# Fitting a nanobody to an Rrf2 family regulator

This site on a bacterial Rrf2 family transcriptional regulator poses a mixed chemical problem. Aromatic and aliphatic side chains on its helices lie beside hydroxyl groups, exposed backbone and charges of both signs, so a binder must cover greasy surface without stranding polar groups.

Target: MQGVIKISEAATLALHTMYFLSISTNRLVSTKEIASTFTISENHLAKVLQRLVKVGLVESIRGPKGGFSLAKSSENITLLEIYEAIEGTLEMSDCLLNEPICGGGDNCIIFGGLLDKINKQVKDYMEQKKLSELRNLFSK

Starting nanobody: QVQLVESGGGLVQPGRSLRLSCAASGYSISSKPMAWYRQAPGKQRELVASIFTGGYTNYADSVKGRFTISRDNGKNTVYLQMNSLKPEDTAVYYCNVIFSGYWGQGTQVTVSS

Folding the sequences together gives this model.
Amino acid sequence: MQGVIKISEAATLALHTMYFLSISTNRLVSTKEIASTFTISENHLAKVLQRLVKVGLVESIRGPKGGFSLAKSSENITLLEIYEAIEGTLEMSDCLLNEPICGGGDNCIIFGGLLDKINKQVKDYMEQKKLSELRNLFSK
Amino acid sequence: QVQLVESGGGLVQPGRSLRLSCAASGYSISSKPMAWYRQAPGKQRELVASIFTGGYTNYADSVKGRFTISRDNGKNTVYLQMNSLKPEDTAVYYCNVIFSGYWGQGTQVTVSS
């Protein structure tokens, strides 16, 4: 992805995992099934799942018939919650330059308040988008 | 080269049945979650049915009990059996490999007197 906004591989996996759970209703889904679907290691996925469980987005059930499910309705889970479970508070870099020449944010001589405006727009979008609305992500 | 080709659509009277097929080529569907979506004019594309590698299925509430998704791994094909069709089922039906960019071109289903 080329642009001013970057989403880590871990956050991308978290978003895809949450969507997978949202369409896998009325059952528990194993780490193995999720990992094979995305063609990734179970160890990598387990770390993401642990974060999602810790923040209360995913429920984990132990045992041989255990697995994962959403901890609450997909209509009550925002994209921002999922992103921040992995990355922490959403923010752009202090400056778009590789080597900042100022204090960043509103203090940046070159970009001024642009990053603050971008951060607000991205954050507002992600707060408004619910997991249940992701059905169109794979439409074209 | 991956292709998904839907077939079996058409014009039918309410209460009748249709069976849609989605034949995949250049891609094995045996280990992948598959779905049928539909899009009526002026509406967003909506998930109708999905089938997972373990054989689990999910259905939209509007079609539950009337539609059945299935797969034949030997023919690399996914089916949607649509019974008791209603005018509200009128849409273009698309086959999709979930978590991929692979979509069919769609097949029109029209339920009308």
């Amino acid at each position: 992805m080329q642009g001013v906004i970057k989403i880590s591989e871990a956050a991308t996996l978290a978003l895809h995992t949450m969507y997978f759970l949202s369409i896998s209703t009325n059952r528990l889904v194993s780490t193995k099934e999720i990992a094979s679907t995305f063609t990734i290691s179970e160890n990598h996925l387990a770390k993401v799942l642990q974060r999602l469980v810790k923040v209360g987005l995913v429920e984990s059930i132990r045992g041989p018939k255990g697995g994962f499910s959403l901890a609450k309705s997909s209509e009550n889970i925002t994209l921002l919650e999922i992103y921040e479970a992995i990355e922490g508070t959403l923010e752009m870099s202090d400056c778009l330059l590789n080597e900042p020449i100022c204090g960043g944010g509103d203090n940046c001589i070159i970009f001024g308040g642009l990053l603050d405006k971008i951060n607000k727009q991205v954050k507002d979008y992600m707060e408004q988008k619910k997991l249940s609305e992701l059905r169109n992500l794979f439409s074209k | 080269q991956v292709q998904l080709v839907e077939s079996g659509g058409g014009l039918v009277q309410p209460g009748r049945s249709l069976r849609l097929s989605c034949a995949a080529s250049g891609y094995s569907i045996s280990s992948k979650p598959m779905a049928w979506y539909r899009q009526a004019p002026g509406k967003q594309r909506e998930l109708v049915a999905s089938i997972f590698t373990g054989g689990y299925t999910n259905y939209a509430d509007s079609v539950k009990g009337r539609f059945t998704i299935s797969r034949d791994n030997g023919k690399n094909t996914v089916y949607l059996q649509m019974n008791s069709l209603k005018p509200e089922d009128t849409a273009v039906y698309y086959c999709n490999v979930i978590f991929s960019g692979y979509w069919g071109q769609g097949t029109q289903v029209t339920v009308s007197s």

Numbering is sequential along each chain, not by an antibody scheme. No experimental affinities underlie these outcomes: they and the structures are computed predictions. Each trial makes substitutions in the template, the best nanobody so far.

## N58D and I98L

Q: Do N58D and I98L improve the fit to the target?

A: Yes, predicted binding improves, and both enter the template. In CDR2, D58 keeps a hydrogen bond to target T25, loses one to its backbone, and adds packing on target I23 and a salt bridge to R135. In CDR3, leucine touches target I23 as isoleucine did. The charge pair is a plausible cause, though neither substitution is tested alone.

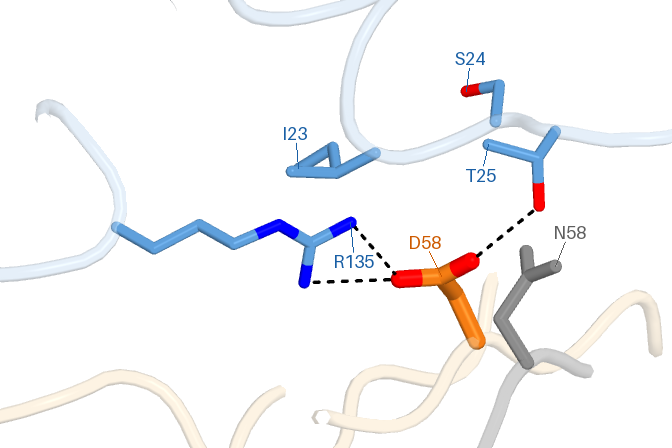
N58D (old side chain gray, new orange) with target I23, S24, T25 and R135 (blue). Each close-up shows one of several predicted models, with close polar atoms joined by dashes; a bond that most other predictions lack is treated as absent in the text.

## Y59H

Q: Where does Y59H stand relative to the template?

A: About level in predicted binding, so it is not kept. This CDR2 tyrosine only grazes target R135 and histidine makes no lasting contact, suggesting little is at stake here.

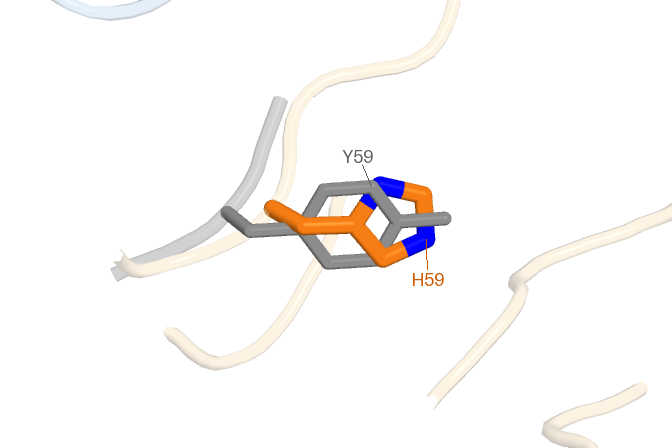
Y59H, with no target residue near enough to draw.

## Y56F

Q: Is Y56F affinity-enhancing, affinity-reducing or neutral?

A: Predicted neutral, and the template stands. The CDR2 ring still rests on target R27 but loses S24 and a hydrogen bond to the T25 backbone. The hydroxyl appears dispensable.

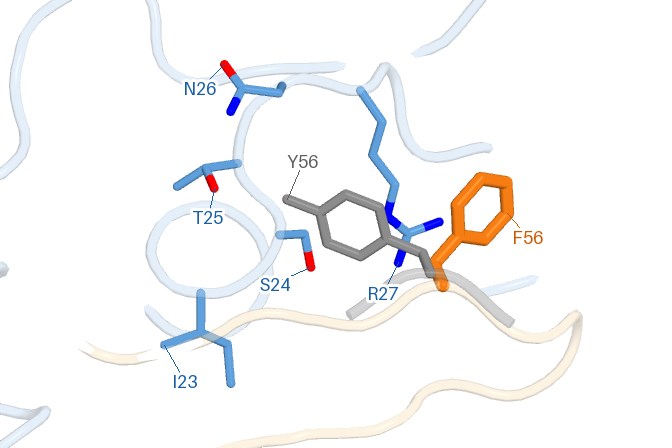
Y56F beside target residues I23 through R27.

## P33M, Y56H and Y59E

Q: Are P33M, Y56H and Y59E likely to harm binding?

A: No, they are predicted neutral together and are not kept. Methionine in CDR1 trades proline's contact with target T37 for F20 and I23. H56 retains only target R27, and E59 has no steady partner. Gains and losses may cancel.

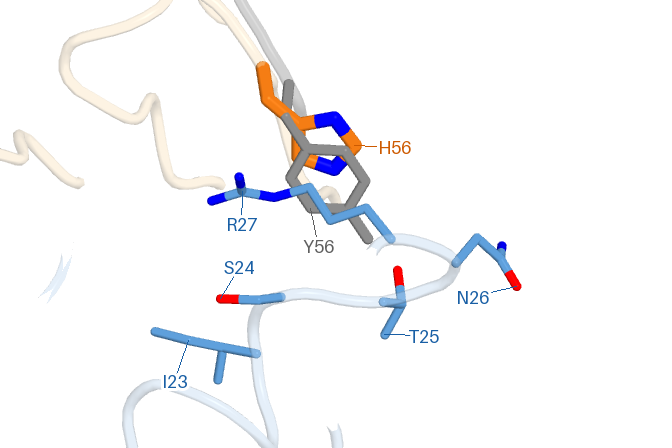
Y56H beside target residues I23 through R27.

## G54E

Q: Does G54E improve complementarity?

A: Yes, modelled binding improves, and it joins the template. Where the CDR2 glycine had no steady contact, glutamate lies against target E33, a like-charge pairing that does not explain the gain. The benefit may be indirect: binder K32 gains packing on target T37 and a hydrogen bond to T39, although binder D58 loses its bond to target T25.

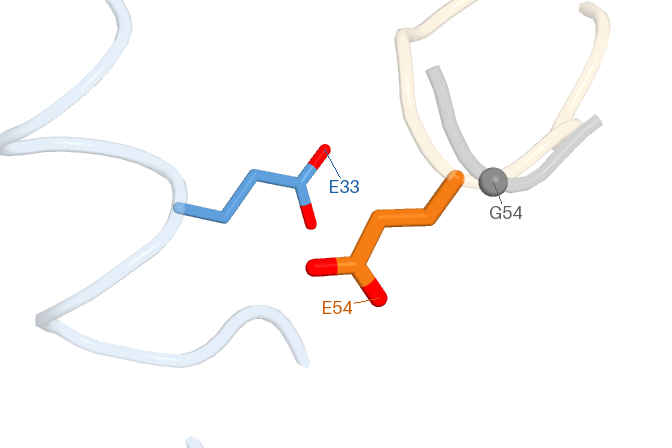
G54E beside target E33.

## F52N and F99H

Q: How does the F52N, F99H variant compare with the template?

A: It falls far behind in predicted binding and is dropped. In the template, F52 of CDR2 covers target F20 and I23, while F99 of CDR3 nestles among target Y19, F20, T37 and F38. The variant has no reliable placement, perhaps because two hydrophobic contacts turn polar at once.

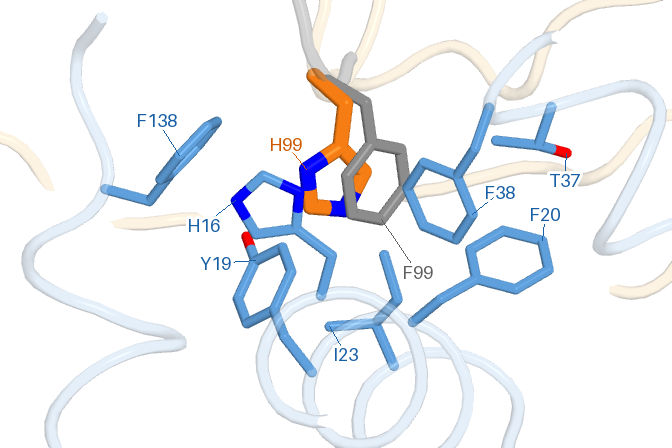
F99H among target H16, Y19, F20, I23, T37 and F38.

## K32S and F99D

Q: Do K32S and F99D raise affinity, lower it or leave it alone?

A: They lower predicted affinity sharply and are discarded. No dependable binding geometry emerges. Serine is probably too short for the CDR1 lysine's hydrogen bonds to target T39 and the S36 and T37 backbone, while aspartate would put charge among the target's aromatic rings. Either could be responsible.

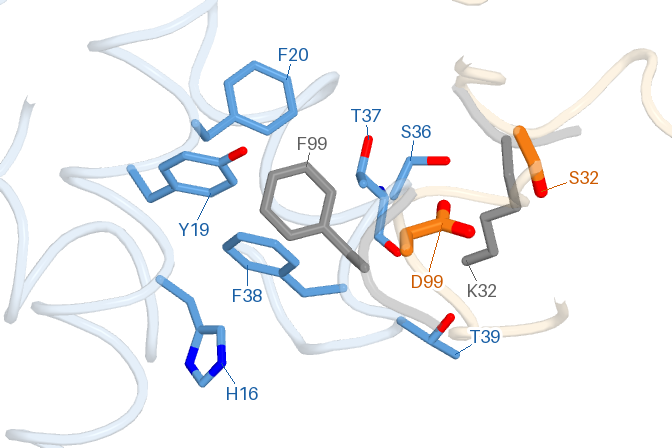
F99D and K32S, overlaid on the earlier pose, with target Y19, F20 and S36 through T39.

## S50Y, Y56P and Y59L

Q: Are S50Y, Y56P and Y59L likely to be harmful?

A: Yes, predicted binding is far worse, and the template stands. In CDR2, serine only brushed target I23, whereas Y50 packs there and hydrogen-bonds to target S24 and R27. P56 keeps only target R27, and L59's backbone bonds to target N26. But the nanobody shifts, and its framework Y37 and R45 lose target L137. The added bulk or the proline may force that move.

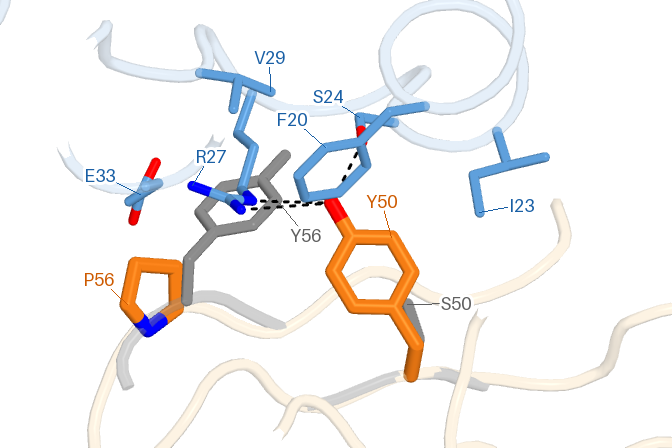
Y56P and S50Y near target I23, S24 and R27, with the old binder overlaid on the new pose.

## S50D and F99L

Q: Do S50D and F99L make a better interface?

A: No, computed binding worsens greatly, so neither is kept. The variant cannot be placed with confidence. Aspartate would bring charge near the hydrophobic target I23, and leucine lacks the flat ring that met target Y19, F20 and F38. Their effects cannot be separated.

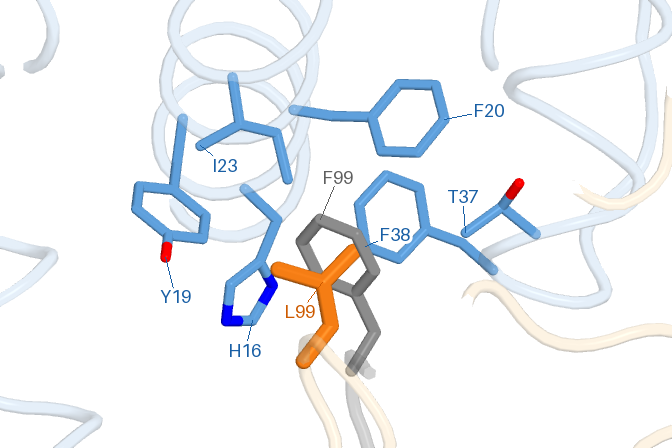
F99L among target H16, Y19, F20, T37 and F38.

## F99Y

Q: Where does F99Y stand against the template?

A: Behind it in predicted binding, so phenylalanine stays. Tyrosine keeps target Y19, T37 and F38 and hydrogen-bonds to H16, but loses F20. Accommodating the hydroxyl may pull the ring from its best position.

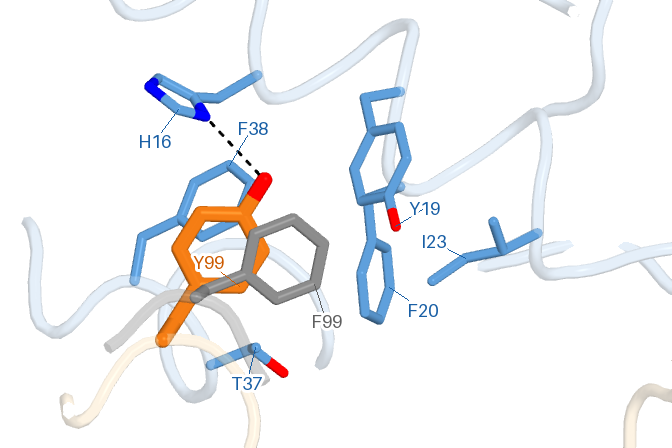
F99Y among target H16, Y19, F20, T37 and F38.

## T53N, Y56M and D58Y

Q: How should T53N, Y56M and D58Y be classed?

A: As strongly affinity-reducing in the prediction, and they are dropped. No credible complex forms in the model. T53 of CDR2 only skims target E33, so losing the ring against target R27 and the salt bridge to R135 seems the likelier cost.

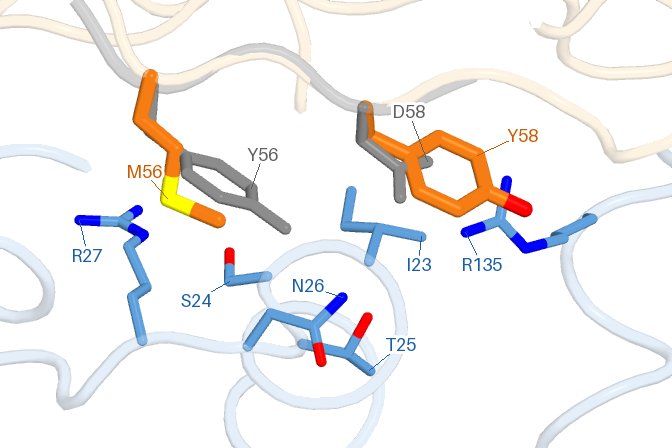
Y56M and D58Y, overlaid on the earlier pose, with target I23 through R27 and R135.

## K32L and D58L

Q: Would K32L and D58L hurt binding?

A: Yes, severely by prediction, and the template is unchanged. The variant's placement is uncertain. Leucine side chains can supply neither the lysine's hydrogen bonds around target S36, T37 and T39 nor the aspartate's pairing with target R135, which may explain the loss.

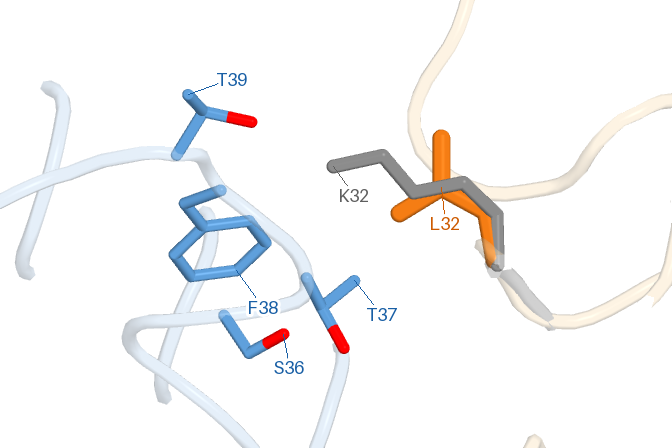
K32L, overlaid on the earlier pose, with target S36 through T39.

## P33T

Q: Does P33T improve the fit?

A: No, expected binding worsens, so proline stays. Threonine loses the packing on target T37, and neighbouring binder K32 lets go of target T37 packing and its T39 hydrogen bond. Proline may help position CDR1, though the earlier variant containing methionine here held level.

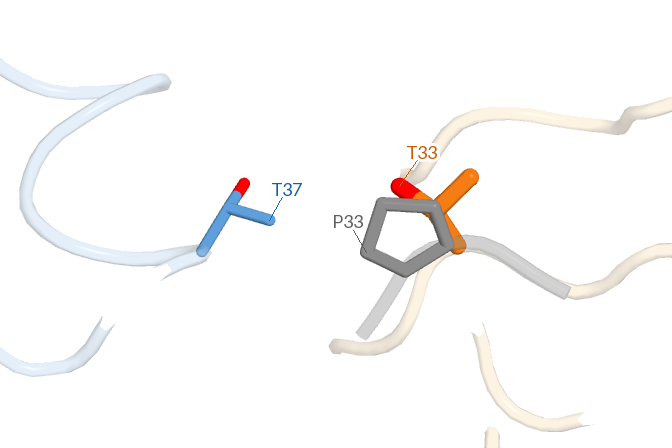
P33T beside target T37.

## S28T, F52H and T53L

Q: Where do S28T, F52H and T53L leave the design?

A: Ahead in predicted binding, and all three enter the template. H52 keeps target F20, exchanges I23 for S24 and hydrogen-bonds to R27, suiting a spot where greasy and polar surfaces meet. L53 packs on target S36 and T37, which threonine did not. Position 28 in CDR1 makes no steady contact either way. The CDR2 pair probably contributes most, but no trial isolates it.

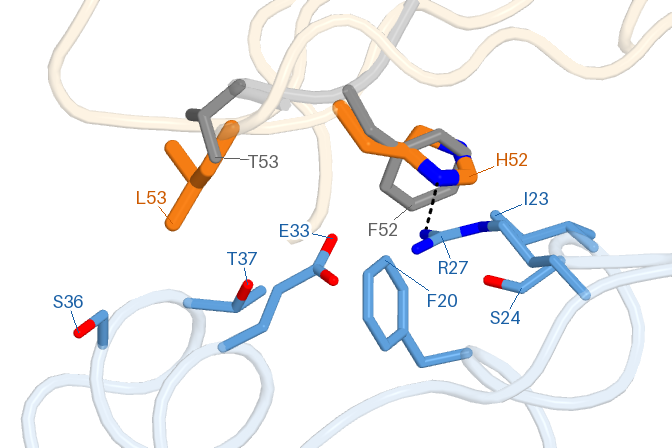
F52H and T53L with target F20, I23, S24, R27, E33, S36 and T37.

## F99Y on the updated template

Q: Is F99Y enhancing, reducing or neutral here?

A: Strongly reducing for predicted affinity, and it is set aside. Binder F99 now touches target H16 as well as Y19, F20, T37 and F38, while the tyrosine variant finds no convincing placement. The pocket may leave little room for a hydroxyl.

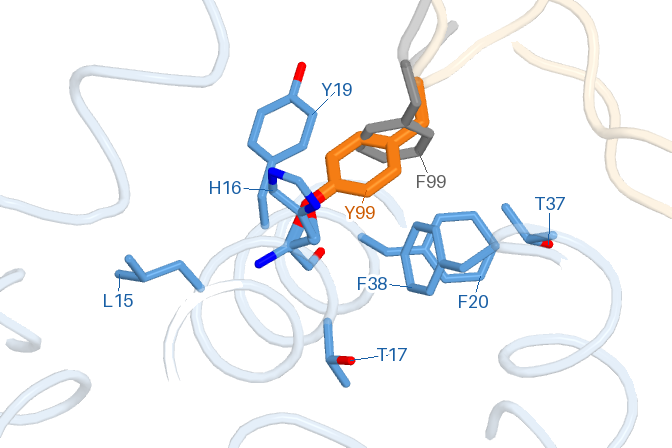
F99Y among target H16, Y19, F20, T37 and F38.

## D58Y

Q: Is D58Y alone likely to be harmful?

A: Yes, modelled binding weakens, so aspartate stays. Tyrosine packs on target I23, T25 and R135 and hydrogen-bonds to R135, but gives up the salt bridge and the hydrogen bonds to T25. Extra packing apparently cannot repay those polar interactions.

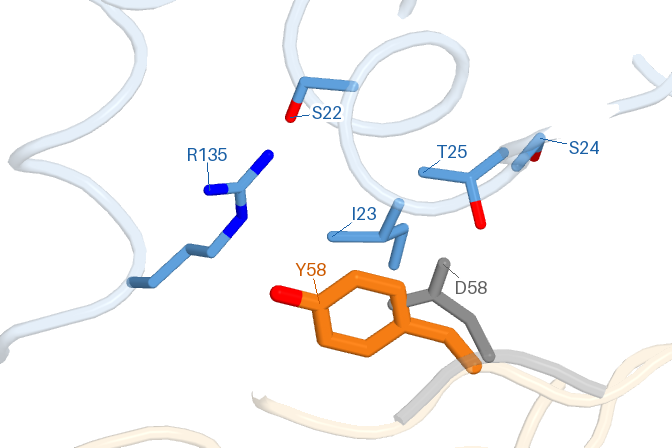
D58Y with target S22 through T25 and R135.

## F99K

Q: Does F99K improve complementarity?

A: No, predicted binding is far worse, and it is not kept. The model gives no trustworthy complex. A flexible, charged lysine probably cannot replace a ring enclosed by target H16, Y19, F20 and F38.

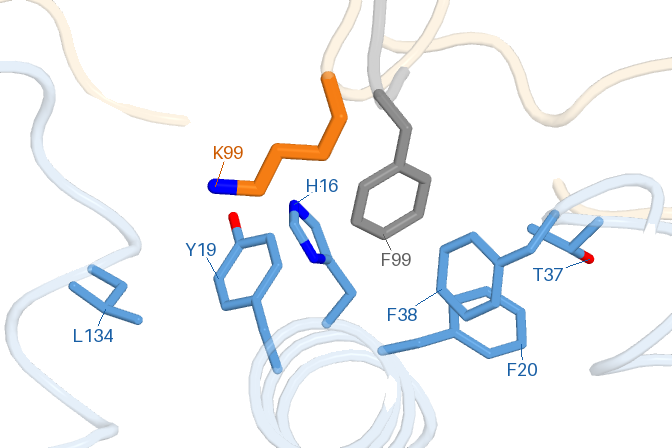
F99K, overlaid on the earlier pose, with target H16, Y19, F20, T37 and F38.

## What this target wants

The best design carries S28T, F52H, T53L, G54E, N58D and I98L, and its predicted binding far exceeds that of the starting nanobody.

Final nanobody: QVQLVESGGGLVQPGRSLRLSCAASGYTISSKPMAWYRQAPGKQRELVASIHLEGYTDYADSVKGRFTISRDNGKNTVYLQMNSLKPEDTAVYYCNVLFSGYWGQGTQVTVSS

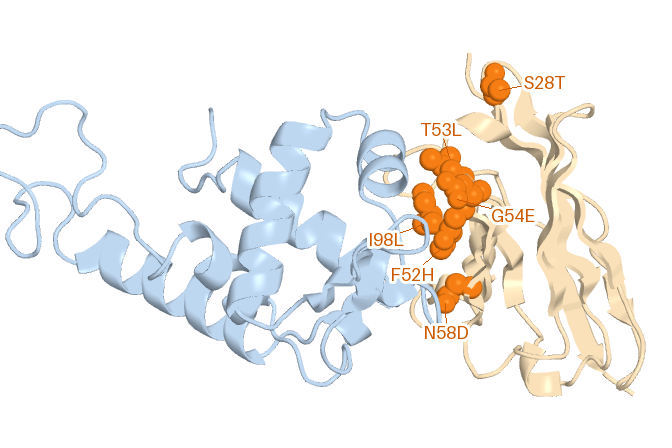
The final complex, target pale blue and binder pale orange, with changed side chains as orange spheres.

The predictions favor phenylalanine at binder position 99, in the aromatic pocket around target Y19, F20 and F38, and aspartate at 58, pairing with target R135 and T25. They favor binder K32 and P33 along target S36 to T39, and framework contacts with target L137. Binder H52 and L53 are favored as part of a combination, and E54 despite its like-charged neighbour. Position 56 accepts several rings against target R27, and position 59 seems tolerant.

The predictions argue against adding charge or even a hydroxyl at 99, exchanging the acid at 58 for bulk, or placing threonine at 33. Changes at 32 and 50 also warrant caution, although they fared badly only alongside other substitutions.